User: How can an antibody grip a surface where charged helices lie beside hydrophobic strand residues and exposed backbone? My target is a TIGR03792 family protein from an unclassified Synechococcus.

Target: MSDQPIAIEHLCFRVPPGGQRAFVLQDEQVWGPALHQQPGFLGKEVWLDAEDPELVHLIIRWASHAAWKAFPSEQAEALDRQMRPFYVRLEQAREYQLWQPDLLGEGQA

Starting antibody Fv: VH: QVQLVQSGAEVKKPGSSVKVSCKASGYTFDEHGISWVRQAPGQGLEWIGGINPNFDQPNYNAKFQGRVTITVDKSTTTAYMELSSLRSEDTAVYFCARERTVVYRSVMDVWGQGTTVTVSS VL: DIQMTQSPSSLSASVGDRVTITCKASQSIIDFVAWYQQKPGKAPKFLIYAADKRASGVPDRFSGSGSGTDFTLTISSLQPEDFATYFCQQSYGSPYTFGQGTKLEIK

Predicted structure:
């Protein structure tokens, strides 16, 4: 088990009206293979916003913040260029640390 | 060769409008956003707004909302910024810039030469 | 709006000096910071993205650092061509905002 906390990346995209499916399929096709090959990638969920149908949320789990930051910038840029026709803009980016009692020294013995 | 070429200088009276053009070349136009930024004499940089050329949904700085219109013409790879109800405080150099997005961090990596707009009575 | 406050507003230094310019955000912006160089009468030139990554063709003497709210641009050995005004910019939130600029004059 890593002694670094799991890092959570939250991205919120605005897509064109009715474009949610196209965005999600493109994201899976463009980012999916690259993420699955990246050391420390743990998974991604896609959330469709319950109140604003133009918002699509990506929730990405990483083994550590360092693993997330190790994703090659040039590759990430090239992948994002393929996404640009499918989203209007990024509305929000946030980072979280997953609460893990064992990492904080609780729950031992 | 990535290049943004802007229209020429303008002298305007208060209350009028100005429309600045920005012709892009040397890259795939719809792969990058276009931002508009202005700089008053001796002052810093102020972001006006931007647009993803794939959509007719510009994003404006609220300060300019209601006075600015940003558009693109994909067939000529040209962006436009129109600012209405001009005041002397709008005297500035207006830049277009290509947005480059790296891990969702937008930067302005190539800039036009600037268009001087002077508003005086 | 997210405010970007640069320090100092101006400074004078000699060729070969190490120079630091700081930029403070009014809230955490992670590393959504870029730095630009602008010479008189010219458009800004892109130097640094993601707080610490150099743009292609930017000399090694330019480096960026920081995360959260405090960011620094460092020129490790000042050259005569580095006379310019430097701006930080955040892209974390709309509107994108710039620091007020730091004018670097060479003695």
């Amino acid at each position: 088990m890593s002694d670094q906390p799991i890092a959570i990346e939250h991205l919120c995209f605005r897509v064109p009206p009715g474009g949610q499916r196209a965005f999600v399929l493109q994201d899976e096709q463009v980012w999916g293979p690259a993420l699955h090959q990246q050391p420390g990638f743990l998974g991604k969920e896609v959330w469709l916003d319950a109140e604003d149908p133009e918002l699509v949320h990506l929730i990405i789990r990483w083994a550590s913040h360092a693993a997330w930051k190790a994703f090659p910038s040039e590759q990430a840029e090239a992948l994002d260029r393929q996404m640009r026709p499918f989203y209007v803009r990024l509305e929000q980016a946030r980072e979280y640390q997953l609460w893990q009692p064992d990492l904080l020294g609780e729950g031992q013995a | 060769q990535v290049q943004l070429v802007q229209s020429g200088a303008e002298v305007k009276k208060p209350g009028s409008s100005v429309k600045v053009s920005c012709k892009a070349s040397g890259y795939t136009f719809d792969e990058h956003g276009i931002s508009w930024v202005r700089q008053a004499p001796g002052q810093g940089l102020e972001w006006i707004g931007g647009i993803n050329p794939n959509f007719d949904q510009p994003n404006y700085n609220a300060k300019f909302q209601g006075r600015v219109t940003i558009t693109v013409d994909k067939s000529t790879t040209t962006a436009y910024m129109e600012l209405s109800s001009l005041r002397s405080e709008d005297t500035a150099v207006y830049f277009c810039a290509r947005e480059r997005t790296v891990v969702y961090r937008s930067v302005m990596d190539v800039w036009g030469q600037g268009t001087t707009v002077t508003v005086s009575s | 709006d997210i405010q970007m406050t640069q320090s100092p507003s101006s400074l004078s230094a000699s060729v070969g000096d190490r120079v630091t310019i700081t930029c403070k955000a009014s809230q955490s912006i992670i590393d959504f910071v870029a730095w630009y160089q602008q010479k008189p009468g010219k458009a800004p030139k892109f130097l640094i993205y993601a707080a610490d990554k150099r743009a292609s063709g930017v000399p090694d003497r330019f480096s960026g650092s920081g995360s959260g709210t405090d960011f620094t641009l460092t020129i490790s050995s000042l050259q005569p061509e580095d006379f310019a005004t430097y701006f930080c910019q955040q892209s974390y939130g709309s509107p994108y905002t710039f620091g007020q600029g730091t004018k670097l004059e060479i003695k």

Reply: It has to cover nonpolar groups while giving buried polar ones a partner. All structures and outcomes here are computed predictions, not measurements. H: and L: mark the binder's heavy and light chains, target residues have no prefix, and numbering is sequential along each chain.

User: Is H:Q57F + H:Y104V deleterious to binding?

Reply: Yes, it is predicted to be deleterious. H:F57 keeps the glutamine's contact with V88 and adds P16 and P17. H:V104 still meets L11, F13 and L90, but loses the tyrosine's packing against W31 and D80 and its hydrogen bond to W31. Those losses may outweigh the gain, though the pair hides each change's share.

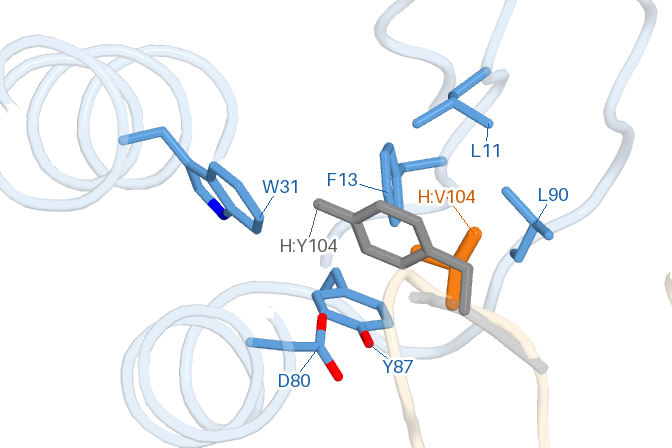
H:Y104V near L11, F13, W31 and L90, with the old side chain gray, the new one orange and target residues blue. Here and below, any dashes link polar atoms that lie close in one sampled model; the text counts only contacts that most of the models share.

User: Is H:F55E + H:Q57W harmful or helpful to the complex?

Reply: Very harmful, by prediction. In the starting CDR-H2, H:F55 lies against P16, P85, F86, Y87 and V88, and H:Q57 against V88. Neither replacement can be placed reliably, so a penalty for putting charge on this nonpolar patch is only a guess.

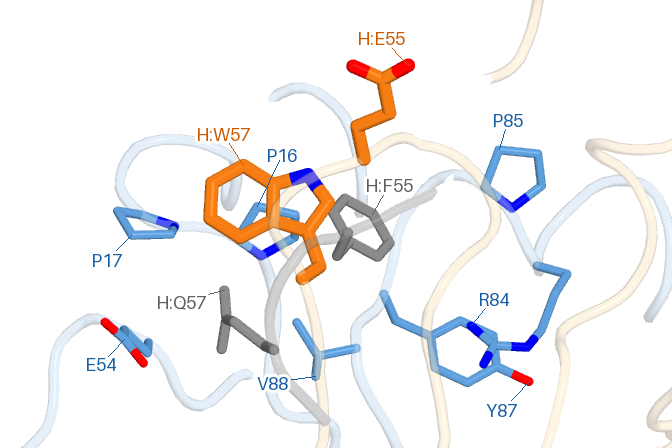
H:F55E + H:Q57W with P16, P85, Y87 and V88.

User: Is H:G33D + L:G93S an improvement or a regression?

Reply: A predicted improvement, and it becomes the running best. In CDR-H1, H:G33 only grazes R84, whereas H:D33 forms a salt bridge with it. The backbones of H:V103 and H:Y104 gain hydrogen bonds to D80, while L:K53 leaves S73. Neither L:G93 nor L:S93 holds a stable contact, so the bridge is a plausible but unisolated cause.

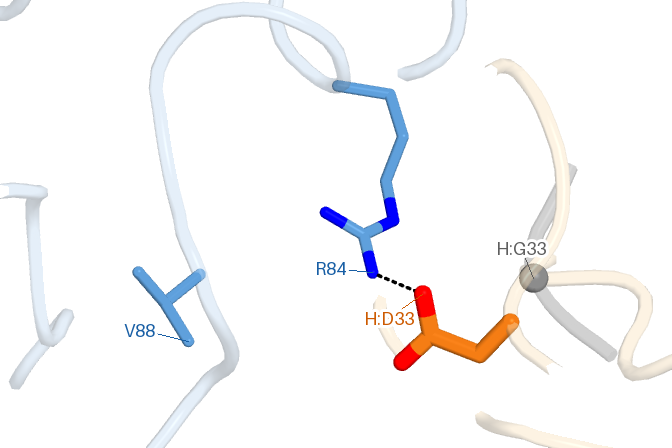
H:G33D with R84 and V88.

User: With both carried forward, is H:D33Y + H:T101E likely to harm binding?

Reply: Yes, severe harm is expected. H:Y33 trades the R84 bridge for packing on R89 and hydrogen bonds to the V88 and R89 backbone. In CDR-H3, H:T101 rests on R84, but H:E101 brings negative charge near D80, which loses its bonds to that loop's backbone. Repulsion and the missing bridge may both contribute.

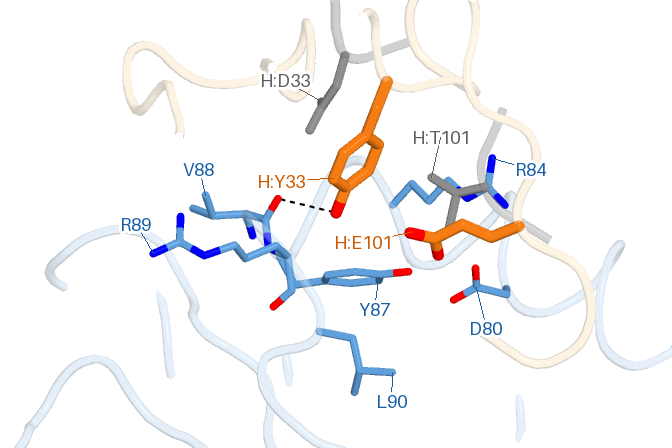
H:D33Y + H:T101E with D80, R84, V88 and R89.

User: Is H:Y104F deleterious?

Reply: Yes, as modelled. In the running best, H:Y104 sits against L11, F13 and L90 and hydrogen-bonds to E9. Phenylalanine keeps that packing and adds D80 and Y87, but both the E9 bond and the backbone bond to D80 disappear. Extra packing apparently does not compensate.

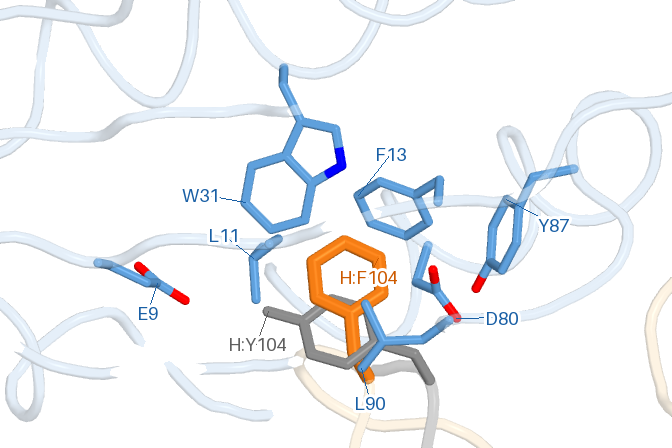
H:Y104F with E9, L11, F13, D80 and L90.

User: Does H:D33M + H:N59F harm or help the complex?

Reply: It is predicted to harm it. Both new side chains lean on R89, which H:N59 only brushes, and the H:T101 backbone gains a bond to R84. However, the R84 salt bridge and the backbone bonds to D80 are lost, suggesting a poor exchange of polar pairing for nonpolar contact.

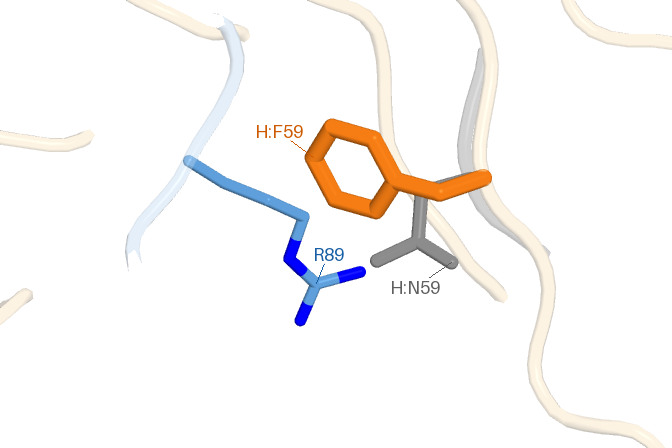
H:N59F with R89.

User: Is H:Y104T an improvement or a regression over the running best?

Reply: Neither; its computed binding is on par. Threonine leaves E9, L11, F13 and L90 for E77. The loop rearranges, losing its backbone bonds to D80 while H:T101 bonds to E77 and H:V102 moves to Y87. These new contacts may offset the losses. The tyrosine stays.

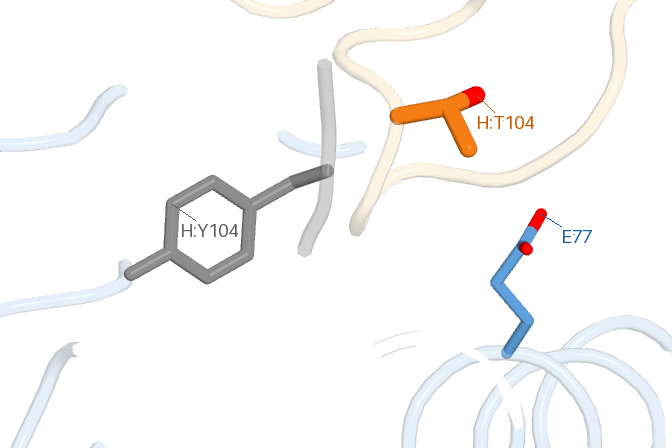
H:Y104T with E77, the old binder overlaid on the new pose.

User: Is H:T101E + L:Y92F likely to be harmful?

Reply: Yes, weaker binding is predicted. H:E101 lies against R84 as threonine does. In CDR-L3, L:F92 still touches A93 but lacks the hydroxyl and loses the hydrogen bond to its backbone. Either change could be responsible.

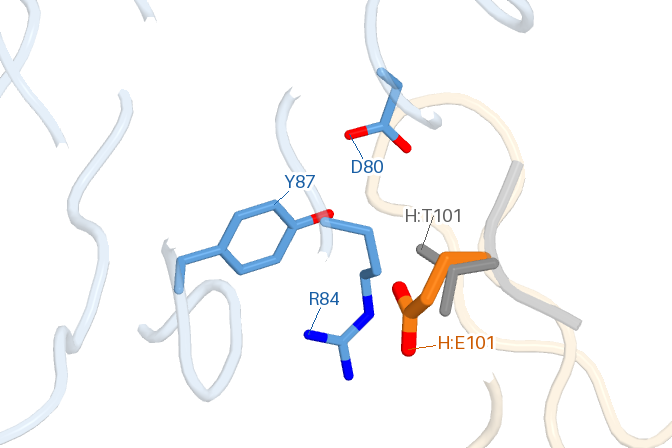
H:T101E with D80, R84 and Y87.

User: Is L:Y92F alone deleterious to binding?

Reply: Yes, in the prediction. The bond to the A93 backbone goes, and the ring now hardly reaches that residue. L:I30 also leaves A93, and CDR-H3 loses its backbone bonds to D80. A polar group here seems to help anchor the binder on the strand.

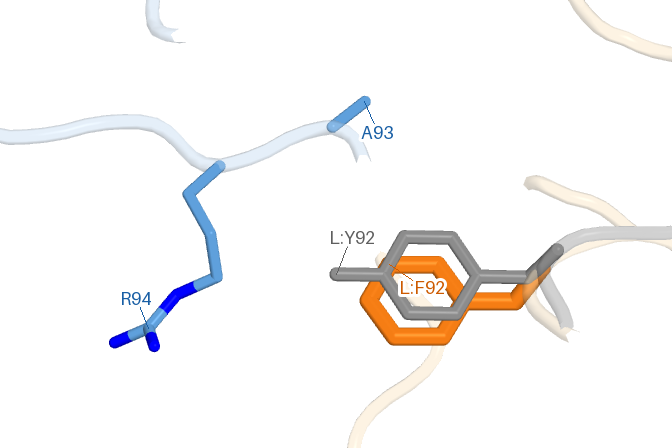
L:Y92F with A93 and R94.

User: Is H:Y104H harmful or helpful?

Reply: Neither; it is modelled as roughly neutral and is not kept. Histidine retains L11, F13 and L90, although the E9 bond, the backbone bonds to D80 and some light-chain packing vanish. Lost hydrogen bonds alone therefore cannot explain why phenylalanine fares worse.

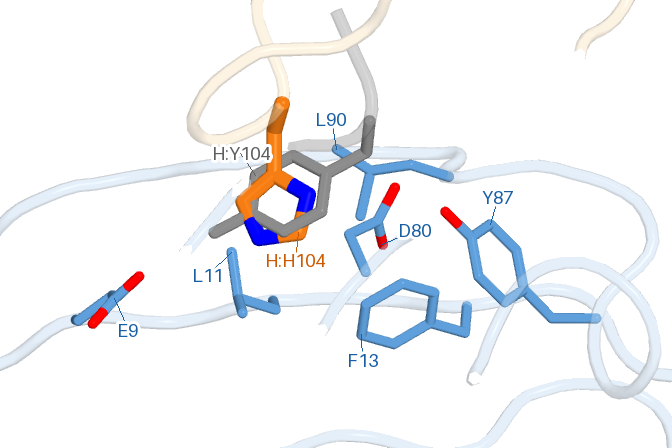
H:Y104H with E9, L11, F13 and L90.

User: In terms of binding, is H:Y104R an improvement or a regression?

Reply: A predicted regression. Arginine touches L11 and W31 but gives up F13, L90 and the bonds to E9 and D80. New packing by H:N52 on V88 and H:V103 on S73 does not rescue it. A charge with no salt bridge may suit this largely hydrophobic patch poorly.

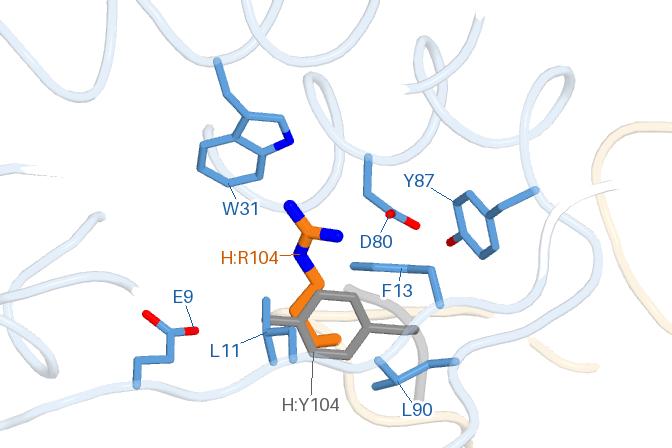
H:Y104R with L11, F13, W31 and L90.

User: Is H:N54A + H:V103T likely to hurt binding?

Reply: Yes, it is expected to. H:N54 skims P85, while alanine has no lasting contact. H:T103 keeps A76 but loses valine's contact with E77 and its backbone bond to D80. A looser hold on the helix may matter, though the two effects cannot be separated.

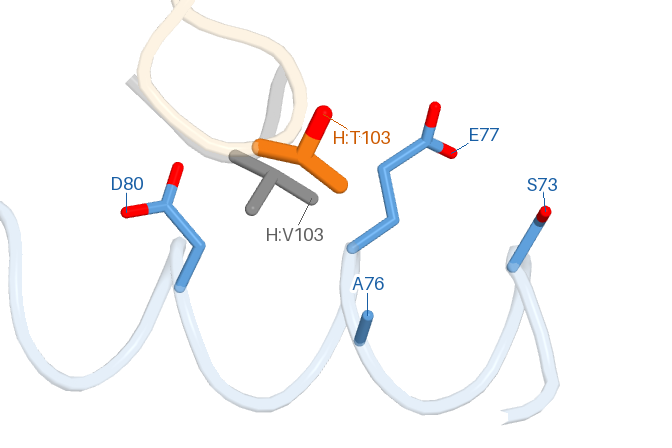
H:V103T with A76, E77 and D80.

User: Is H:T101Y deleterious?

Reply: No, it is predicted to be neutral, so threonine stays. Tyrosine preserves the R84 contact and reaches Y87. Elsewhere, H:F55 slips off P85, while H:R105 is no longer near the like-charged K69. Gains and losses may cancel.

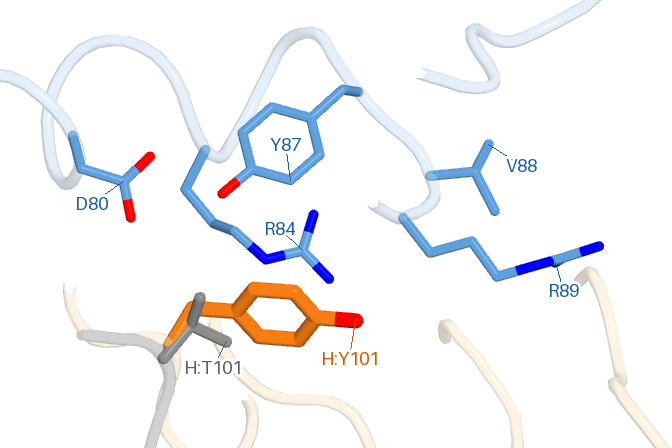
H:T101Y with R84 and Y87.

User: Is H:Y104F + L:I30G harmful or helpful to the complex?

Reply: Harmful, as computed. H:F104 keeps the hydrophobic patch and adds W31, without the bonds to E9 and D80. In CDR-L1, glycine gives up isoleucine's packing on A93 and most of its contact with E95. L:Y92 gains a bond to R94, but L:D31 nears the like-charged E95. Since H:Y104F is unfavorable alone, the glycine's share is unclear.

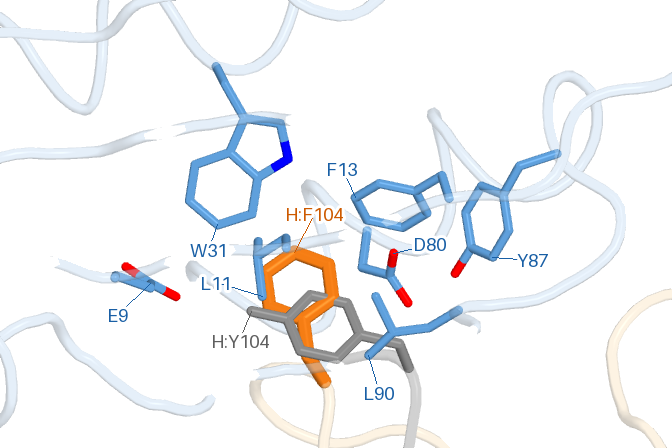
H:Y104F with E9, L11, F13, W31 and L90.

User: Does H:N54V improve on the running best or fall behind it?

Reply: It falls far behind in predicted binding. Both side chains only graze P85. The H:E31 backbone gains a bond to R84, while CDR-H3 loses its backbone bonds to D80. These contacts do not explain so large a drop; perhaps asparagine supports the shape of CDR-H2.

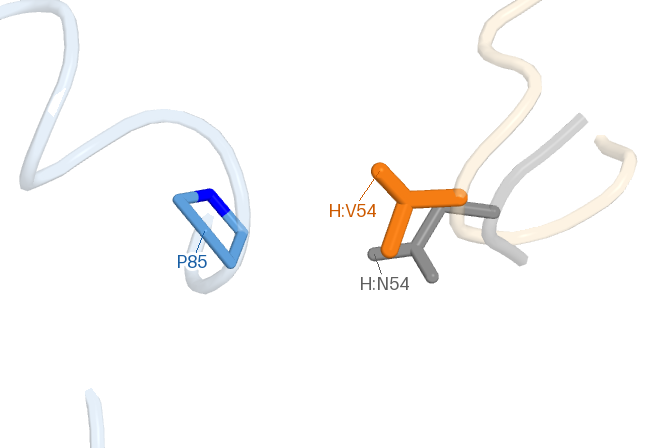
H:N54V with P85.

User: Is L:Y92N likely to be harmful to binding?

Reply: No, a large benefit is predicted, and it becomes the running best. Asparagine keeps the hydrogen bond to the A93 backbone without the ring's packing. L:S28 now bonds to E95, and L:S93 settles against Q92. The shorter polar side chain may let the light chain fit the strand more closely while preserving the bond that phenylalanine loses.

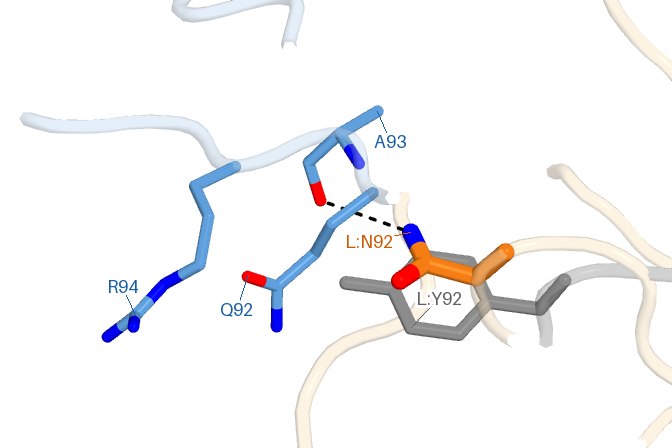
L:Y92N with Q92, A93 and R94.

User: On that background, is H:V103R deleterious?

Reply: No, it is modelled as neutral, and valine stays. Arginine keeps A76 and the backbone bond to D80, and leaves E77. It adds a salt bridge to E9, packing on W31, W68 and F71, and a bond to the W68 backbone. Meanwhile H:N52 switches partners, H:T101 stops packing on R84 and H:Y104 leaves L90, possibly cancelling the gains.

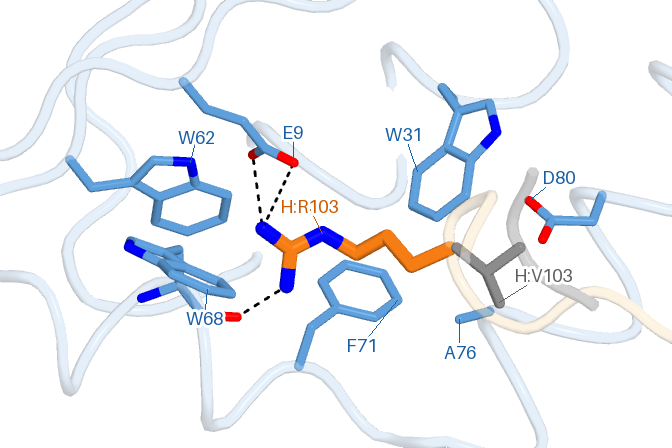
H:V103R with E9, W31, W68, F71 and A76.

User: Which design is best overall?

Reply: The one carrying H:G33D + L:G93S + L:Y92N. Its predicted binding is far better than the start's, and its interface is modelled with confidence.

Sequence: VH: QVQLVQSGAEVKKPGSSVKVSCKASGYTFDEHDISWVRQAPGQGLEWIGGINPNFDQPNYNAKFQGRVTITVDKSTTTAYMELSSLRSEDTAVYFCARERTVVYRSVMDVWGQGTTVTVSS VL: DIQMTQSPSSLSASVGDRVTITCKASQSIIDFVAWYQQKPGKAPKFLIYAADKRASGVPDRFSGSGSGTDFTLTISSLQPEDFATYFCQQSNSSPYTFGQGTKLEIK

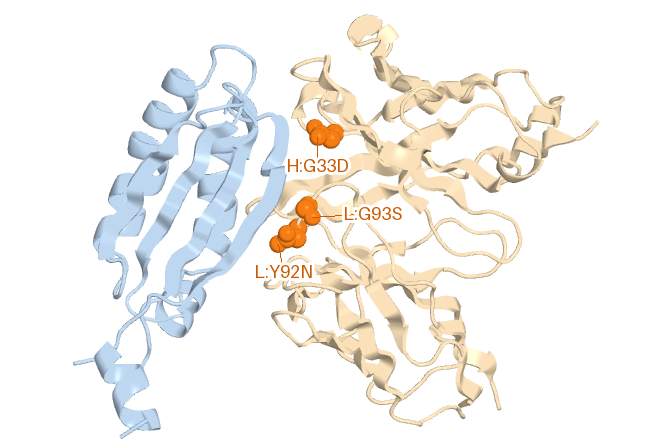
The whole final complex, with the target pale blue, the binder pale orange and side chains that differ from the start as orange spheres.

User: What does this target want from a binder?

Reply: The predictions favor polar anchors around a hydrophobic middle. On the helical side, acidic H:D33 and polar H:T101 engage R84, while the CDR-H3 backbone bonds to D80. On the strand, short, polar L:N92 bonds to the A93 backbone, flanked by L:S28, L:I30 and L:S93. Nonpolar cover comes from H:F55 on P16, P85 and V88, H:V103 on A76, and H:Y104 on L11, F13 and L90. Histidine or threonine can stand in for H:Y104, suggesting a preference for an uncharged side chain with a polar group.

They disfavor phenylalanine or arginine at H:104, phenylalanine at L:92 and valine at H:54. Paired changes also argue, less directly, against glutamate at H:55 or H:101 and against giving up H:D33. Larger side chains that add contacts, as in H:T101Y and H:V103R, bring no predicted gain.